# Fitting a minibinder to the surface of RelE

A tyrosine stands on a helix of the bacterial addiction module toxin RelE, with a leucine, a proline and a lysine nearby. An 82-residue minibinder lays its sheet across this patch, reaching an adjoining target strand and a second target helix. All structures and effects on binding described here come from computational prediction, not from laboratory measurement.

Target sequence: MTNRVHLTPFFYKKAKRLIKKYSSLPENLDQLQKDLLSNPTLGVNYGANIYKIRIADESKGKGKSGGFRVVTYLVNEVDGITEIFLITIFDKSEESSITKEDIKKLIKTAGL

Starting binder sequence: EAIVRVSHPLEAVEYLRREGYEVEIPETNRRRLRKFMANGIFPMLFFYDVRGKDGELYDVLLFIRRLGKNDFEVIVNVFPVD

Folding the sequences together gives this model.
């Protein structure tokens, strides 16, 4: 009956590093999960069921404001349930952009 | 990734123990669980450096979702510590 949020191994690897640096990130990820469960298409639509979501993080100082980006991939199931895969997360100050081709590669690597 | 259906989220910890993981519940996770049970906030529990049957270390993340009064779905994610 209900949508699900899944972490890919690559997402977790990236998230673990960022959580060590930014102590409020776990709480923001909690909120993101809740938001995605009620609105799976949250964020900017990149086509092919790929969305990019900006999340804020209070633990980033003013010099690192700009938040994080999360990329999701959606798989719609037969019963209208959406499986929402967290593909990657990055600190905007460390990465300027990720291409759609790179995202597709990550999706394939995750076995999706 | 495993998905378990339980009557209380702590049963997912028992599942992990049956699978051979040496899981302790730190106070931070106890606090998060209490708030989740009361208010539905903090649906993730983090267990770092959990020893498995093979003697290797893993991180375990539980995503908890309430389906009913005594009905929960817990997604269990296990990631090797590198």
């Amino acid at each position: 009956m209900t949508n699900r949020v899944h972490l890919t191994p690559f997402f977790y690897k990236k998230a673990k590093r960022l959580i060590k640096k930014y102590s409020s990130l776990p709480e923001n990820l909690d909120q993101l999960q809740k938001d995605l469960l009620s609105n799976p298409t949250l964020g900017v639509n990149y086509g092919a069921n790929i969305y990019k979501i900006r999340i804020a993080d209070e633990s980033k100082g003013k010099g690192k404001s700009g938040g994080f980006r999360v990329v999701t991939y959606l798989v719609n199931e037969v019963d209208g349930i959406t499986e929402i895969f967290l593909i990657t997360i990055f600190d905007k100050s460390e990465e300027s952009s990720i291409t759609k081709e790179d995202i597709k590669k990550l999706i394939k690597t995750a076995g999706l | 990734e495993a998905i378990v259906r339980v009557s209380h989220p702590l049963e997912a910890v028992e599942y992990l123990r049956r699978e051979g993981y040496e899981v302790e519940i730190p106070e931070t996770n106890r606090r998060r669980l209490r708030k989740f049970m009361a208010n539905g906030i903090f649906p993730m529990l983090f267990f770092y450096d959990v020893r498995g049957k093979d003697g290797e270390l893993y991180d375990v993340l539980l995503f908890i979702r309430r389906l009913g009064k005594n009905d929960f779905e817990v997604i269990v994610n296990v990631f090797p510590v590198d």

Each step alters the baseline, the best design so far, and is judged against it.

## Around the rim of the sheet

Step 1 makes the changes Y48A/V81E. Binder Tyr48, on strand 2, only grazes target Tyr12 and Ile19, while binder Val81, in a loop, brushes target Lys16. If both changes are made, binding is likely to be far poorer, and no reliable bound arrangement emerges. Losing the ring or adding the charge could be responsible, since neither is tested alone here. The starting design remains the baseline.

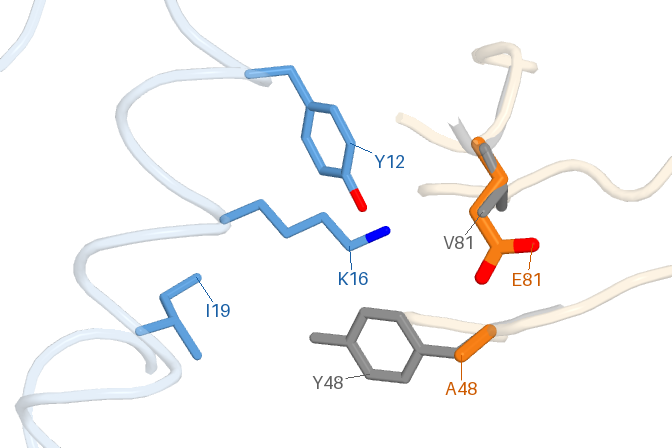
Y48A/V81E is overlaid on the earlier pose near target Tyr12, Lys16 and Ile19, with old side chains gray, new ones orange and target residues blue. Here and below, any dashes link polar atoms that lie close in one sampled model; the text follows the consensus of the predictions, so the two can differ.

Step 2 is R65L, on strand 3. Binder Arg65 lies against target Thr2, hydrogen bonds to it and to the Asn3 backbone, and sits near the like charge of target Arg4. In the prediction, R65L appears to be neutral, and it is not kept. Leucine retains only the packing against Thr2, so relief from repulsion may offset the lost hydrogen bonds.

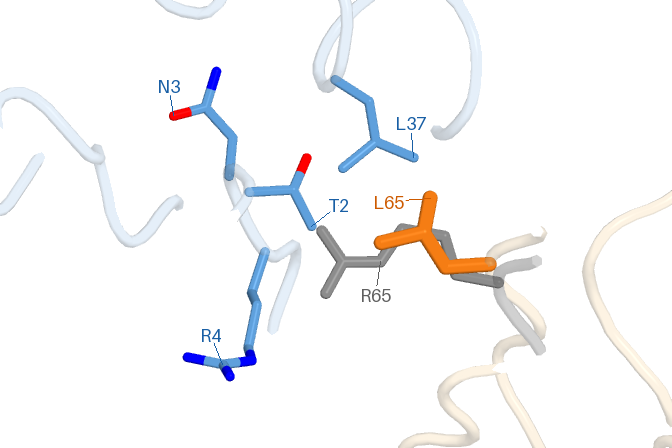
R65L is shown with target Thr2, Asn3, Arg4 and Leu37.

Step 3, R65D, reverses the charge of the same arginine beside target Thr2, Asn3 and Arg4. The modelled complex holds together about as tightly as the baseline. Aspartate gives up the hydrogen bonds and rests against target Leu37, suggesting that those bonds contribute little on balance. The binder keeps Arg65.

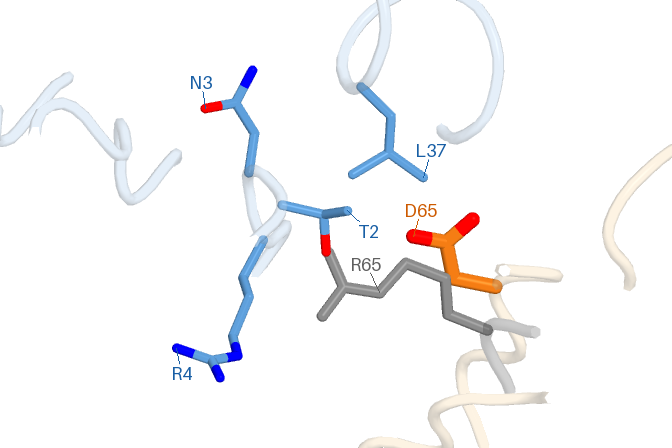
R65D is shown with target Thr2, Asn3, Arg4 and Leu37.

## Across the face of the sheet

Step 4 is F79I, on strand 4, where binder Phe79 covers target Leu7, Pro9 and Tyr12. Where this change is made, predicted affinity falls sharply, and the binder cannot be placed with confidence. Isoleucine is also hydrophobic, but its shorter, branched shape probably cannot span the patch as a flat ring does. Phe79 stays.

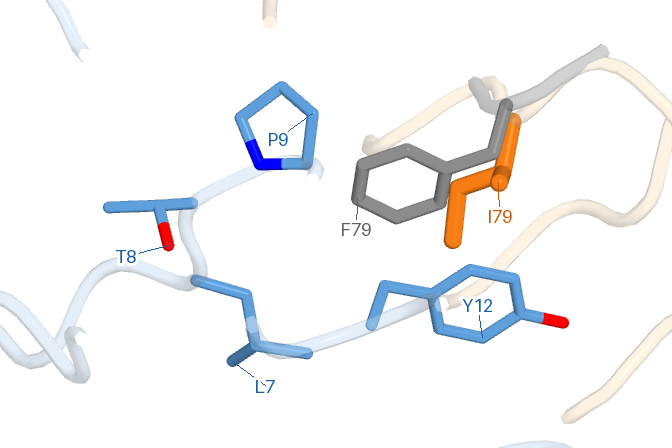
F79I is overlaid on the earlier pose beside target Leu7, Thr8, Pro9 and Tyr12.

Step 5 makes M44Y on strand 2. Binder Met44 nestles against target Leu29 and Asp30, with a backbone hydrogen bond to the latter. Against the target, this variant is expected to perform far worse than the baseline, and it is set aside. Its position is too uncertain for contacts to be read, but a rigid ring may not fit where flexible methionine follows the helix surface.

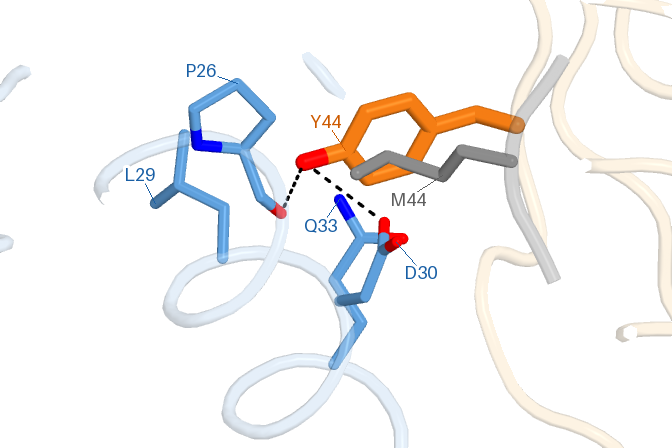
M44Y is shown with target Pro26, Leu29, Asp30 and Gln33.

Step 6 is I75L, replacing a strand 4 side chain that leans on target Arg4. The model estimates that binding is essentially unchanged. Leucine still meets Arg4 and also reaches target His6, so either isomer seems to cover this stretch of strand adequately. The baseline retains Ile75.

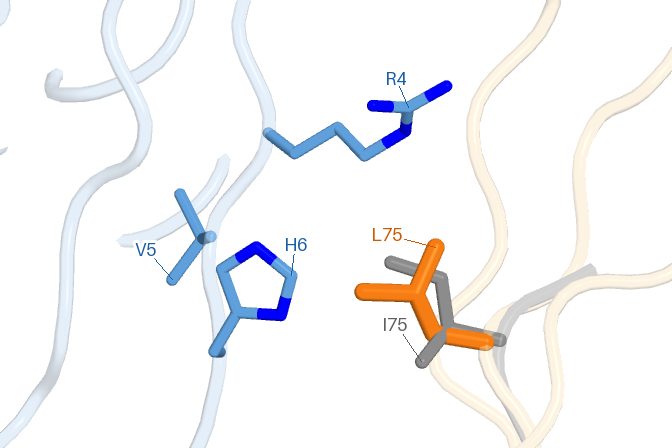
I75L is shown with target Arg4, Val5 and His6.

Step 7, Y48R, returns to the binder tyrosine that skims target Tyr12 and Ile19. If Y48R is made, binding is likely to be much poorer, with no dependable model of the complex. This single change shows that the position matters more than its light contacts imply. The ring may support the local structure, and arginine may also be repelled by target Lys16. Tyr48 stays.

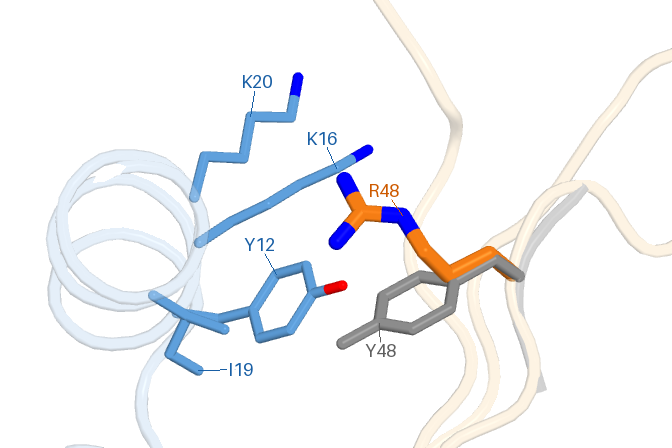
Y48R is overlaid on the earlier pose near target Tyr12, Lys16, Ile19 and Lys20.

Step 8 is L61V, shortening a strand 3 side chain that touches target Tyr12. In the prediction, L61V appears to boost binding, and it enters the baseline. Valine contacts target Leu7 as well as Tyr12, and binder Asn77 now meets Leu7 too. A smaller, beta-branched residue suits a strand and may let the two surfaces settle closer together.

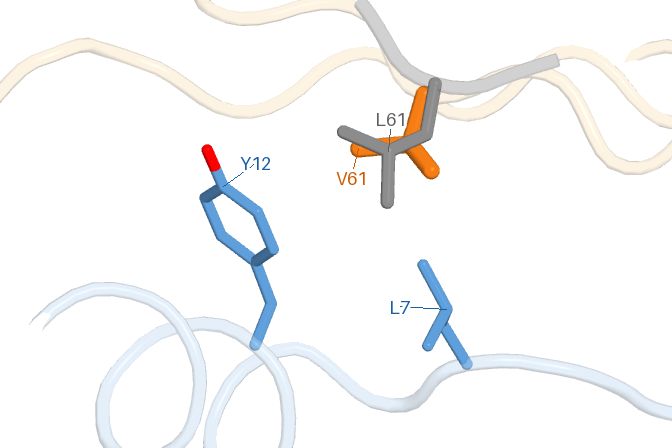
L61V is shown with target Leu7 and Tyr12.

## Along the target helices

Step 9 combines R32D/M44L. In the current baseline, binder Arg32 on helix 2 touches target Pro26 and forms a salt bridge with Asp30, while binder Met44 meets target Leu29 and makes its backbone hydrogen bond to Asp30. The variant is predicted to bind less tightly than the baseline and is dropped. Leucine preserves both methionine contacts, whereas the new aspartate finds no lasting partner. Trading a salt bridge for an acid near another acid is a plausible cause, though the changes are not separated.

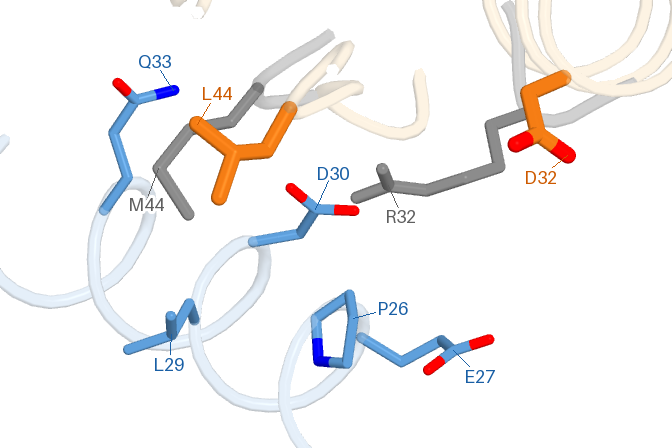
R32D/M44L is shown with target Pro26, Glu27, Leu29, Asp30 and Gln33.

Step 10 is M44V/D59A. Along with the methionine facing target Leu29 and Asp30, it replaces binder Asp59 on strand 3, which packs against and hydrogen bonds to target Tyr12 and pairs with the charge of Lys16. Where both changes are made, computed affinity drops steeply, and the baseline stands. No trustworthy pose remains. Alanine cannot supply those polar interactions, and valine may be too short to reach the helix, so either or both could account for the loss.

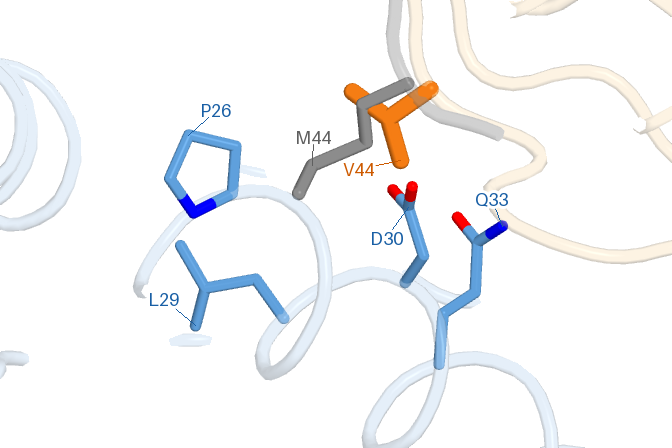
M44V is overlaid on the earlier pose beside target Pro26, Leu29, Asp30 and Gln33.

Step 11, Y48W, enlarges binder Tyr48, which now rests on target Lys16. The variant is expected to perform on par with the baseline and is not adopted. Tryptophan reaches target Ile19 as well as Lys16, but binder Phe46 and Val61 lose touch with target Tyr12, and binder Ile3 with target Arg4. Gains and losses may cancel. Taken with the alanine and arginine variants, this suggests a preference for an aromatic ring.

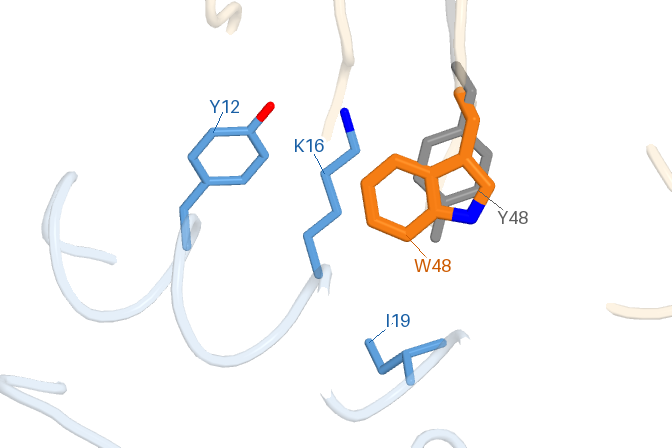
Y48W is shown with target Tyr12, Lys16 and Ile19.

Step 12 pairs E1F/M44K. Binder Glu1, at the start of the chain, hydrogen bonds to target His6, and binder Met44 contacts target Leu29 and Asp30 as before. The model estimates that the pair diminishes binding, so neither is kept. The phenylalanine lies against target His6 and Phe85, and binder Phe79 gains target Thr8. The lysine leaves Leu29 for a salt bridge with target Asp30 and a hydrogen bond to Gln33.

Meanwhile, binder Arg32 loses its own bridge to Asp30, and binder Phe46 parts from target Tyr12 and Ile19. The new interactions may simply displace more useful ones, although neither change can be blamed alone.

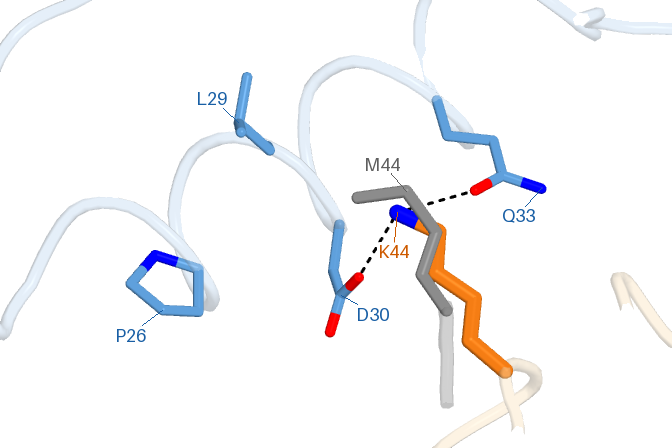
M44K is shown with target Pro26, Leu29, Asp30 and Gln33.

Step 13 is P43V, on strand 2, where binder Pro43 makes only glancing contact with target Asp30 and Gln33. If P43V is made, binding is likely to be better, and the change is carried forward. Valine merely brushes Asp30, and binder Arg65 loses a contact with target Leu37, so the contacts do not explain the gain. Replacing proline restores a backbone NH and may make the strand more regular.

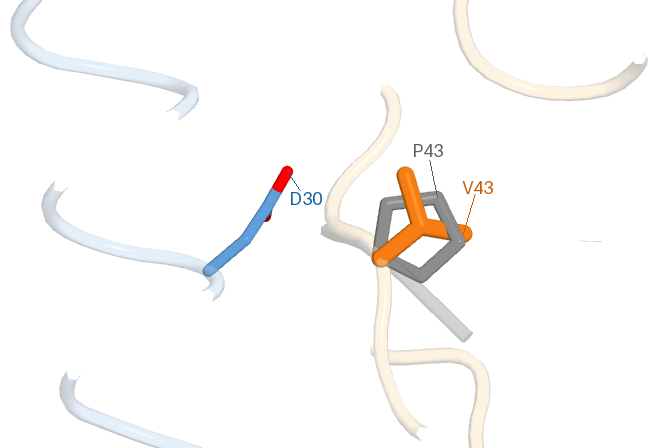
P43V is shown with target Asp30.

Step 14, F42Y, adds a hydroxyl to neighboring binder Phe42, which by now lies across target Asp30, Gln33 and Lys34. In the prediction, F42Y appears to compromise binding, and phenylalanine stays. The tyrosine keeps Gln33 and Lys34 but exchanges Asp30 for Leu37, while binder Ile41 loses target Lys34. Accommodating the polar group may shift the ring and loosen the adjacent loop.

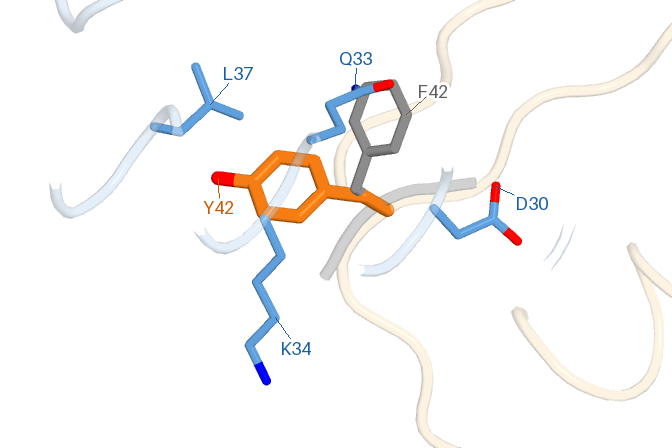
F42Y is shown with target Asp30, Gln33, Lys34 and Leu37.

## Beside the target strand

Step 15 is F79W, enlarging the binder ring that covers target Leu7, Pro9 and Tyr12. The modelled complex binds far less tightly than the baseline, which is retained. Tryptophan keeps Leu7 and Tyr12 but loses Pro9, while binder Met44 gains target Gln33. Since isoleucine also fares badly, this patch probably selects for the size and shape of phenylalanine.

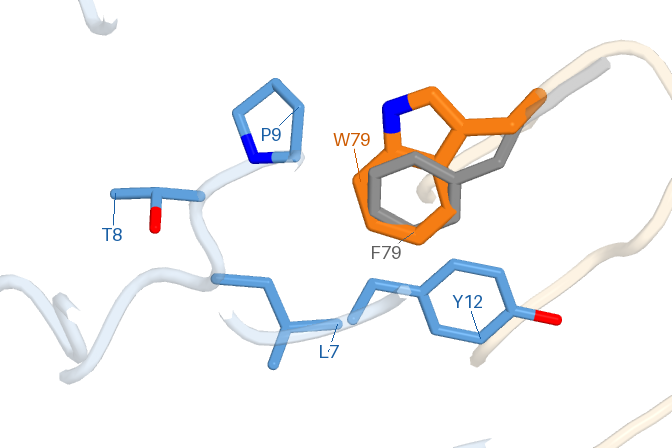
F79W is shown with target Leu7, Thr8, Pro9 and Tyr12.

Step 16 combines I3E/F63Q. Binder Ile3, on strand 1, rests against target Arg4, and binder Phe63, on strand 3, contacts target Val5, His6, Leu7 and Gln33. Where these changes are made, predicted affinity climbs, and both are kept. The glutamate forms a salt bridge with Arg4. The glutamine stays against Leu7 while hydrogen bonding to Gln33 and the Val5 backbone. Binder Arg65 regains target Leu37, and binder Phe79 releases target Leu7. Giving polar target groups polar partners probably helps, but the share of each change is unknown.

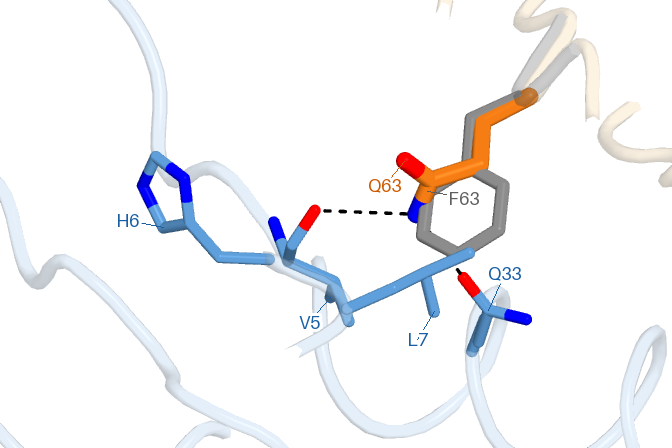
F63Q is shown with target Val5, His6, Leu7 and Gln33.

## The interface as a whole

The best design carries I3E/P43V/L61V/F63Q. It is predicted to bind far better than the starting design, and its interface is modelled with confidence.

Final binder sequence: EAEVRVSHPLEAVEYLRREGYEVEIPETNRRRLRKFMANGIFVMLFFYDVRGKDGELYDVVLQIRRLGKNDFEVIVNVFPVD

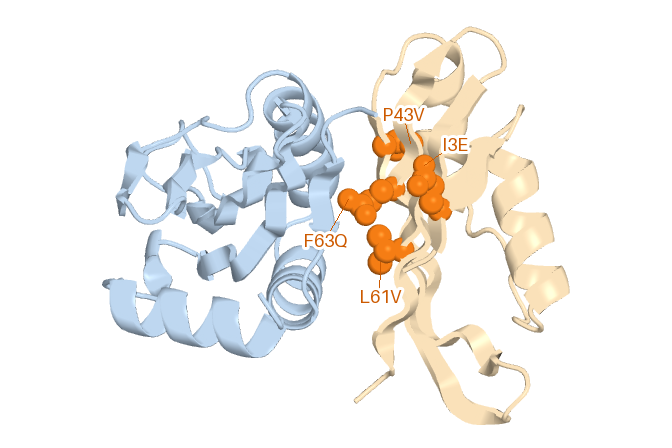
The final complex has the target in pale blue and the binder in pale orange, with side chains that differ from the start as orange spheres.

Around target Leu7, Pro9 and Tyr12, the predictions favor closely fitted binder side chains: phenylalanine at 79, compact valine at 61 and, toward target Lys16, an aromatic ring at 48. Along the helix bearing target Asp30, they favor binder Phe42, Val43 and flexible Met44. The preferred design also matches charges, pairing binder Glu3 and Glu73 with target Arg4, binder Asp59 with target Lys16, and binder Arg32 with target Asp30, while binder Gln63 hydrogen bonds to the target strand. None of these polar residues is tested in isolation.

Binder positions 65 and 75 tolerate the substitutions tried. Elsewhere on the binder, the predictions argue against resizing Phe79, placing arginine at 48, putting tyrosine at 42 or 44, or leaving proline at 43, and more tentatively against breaking the salt bridges to target Lys16 and Asp30.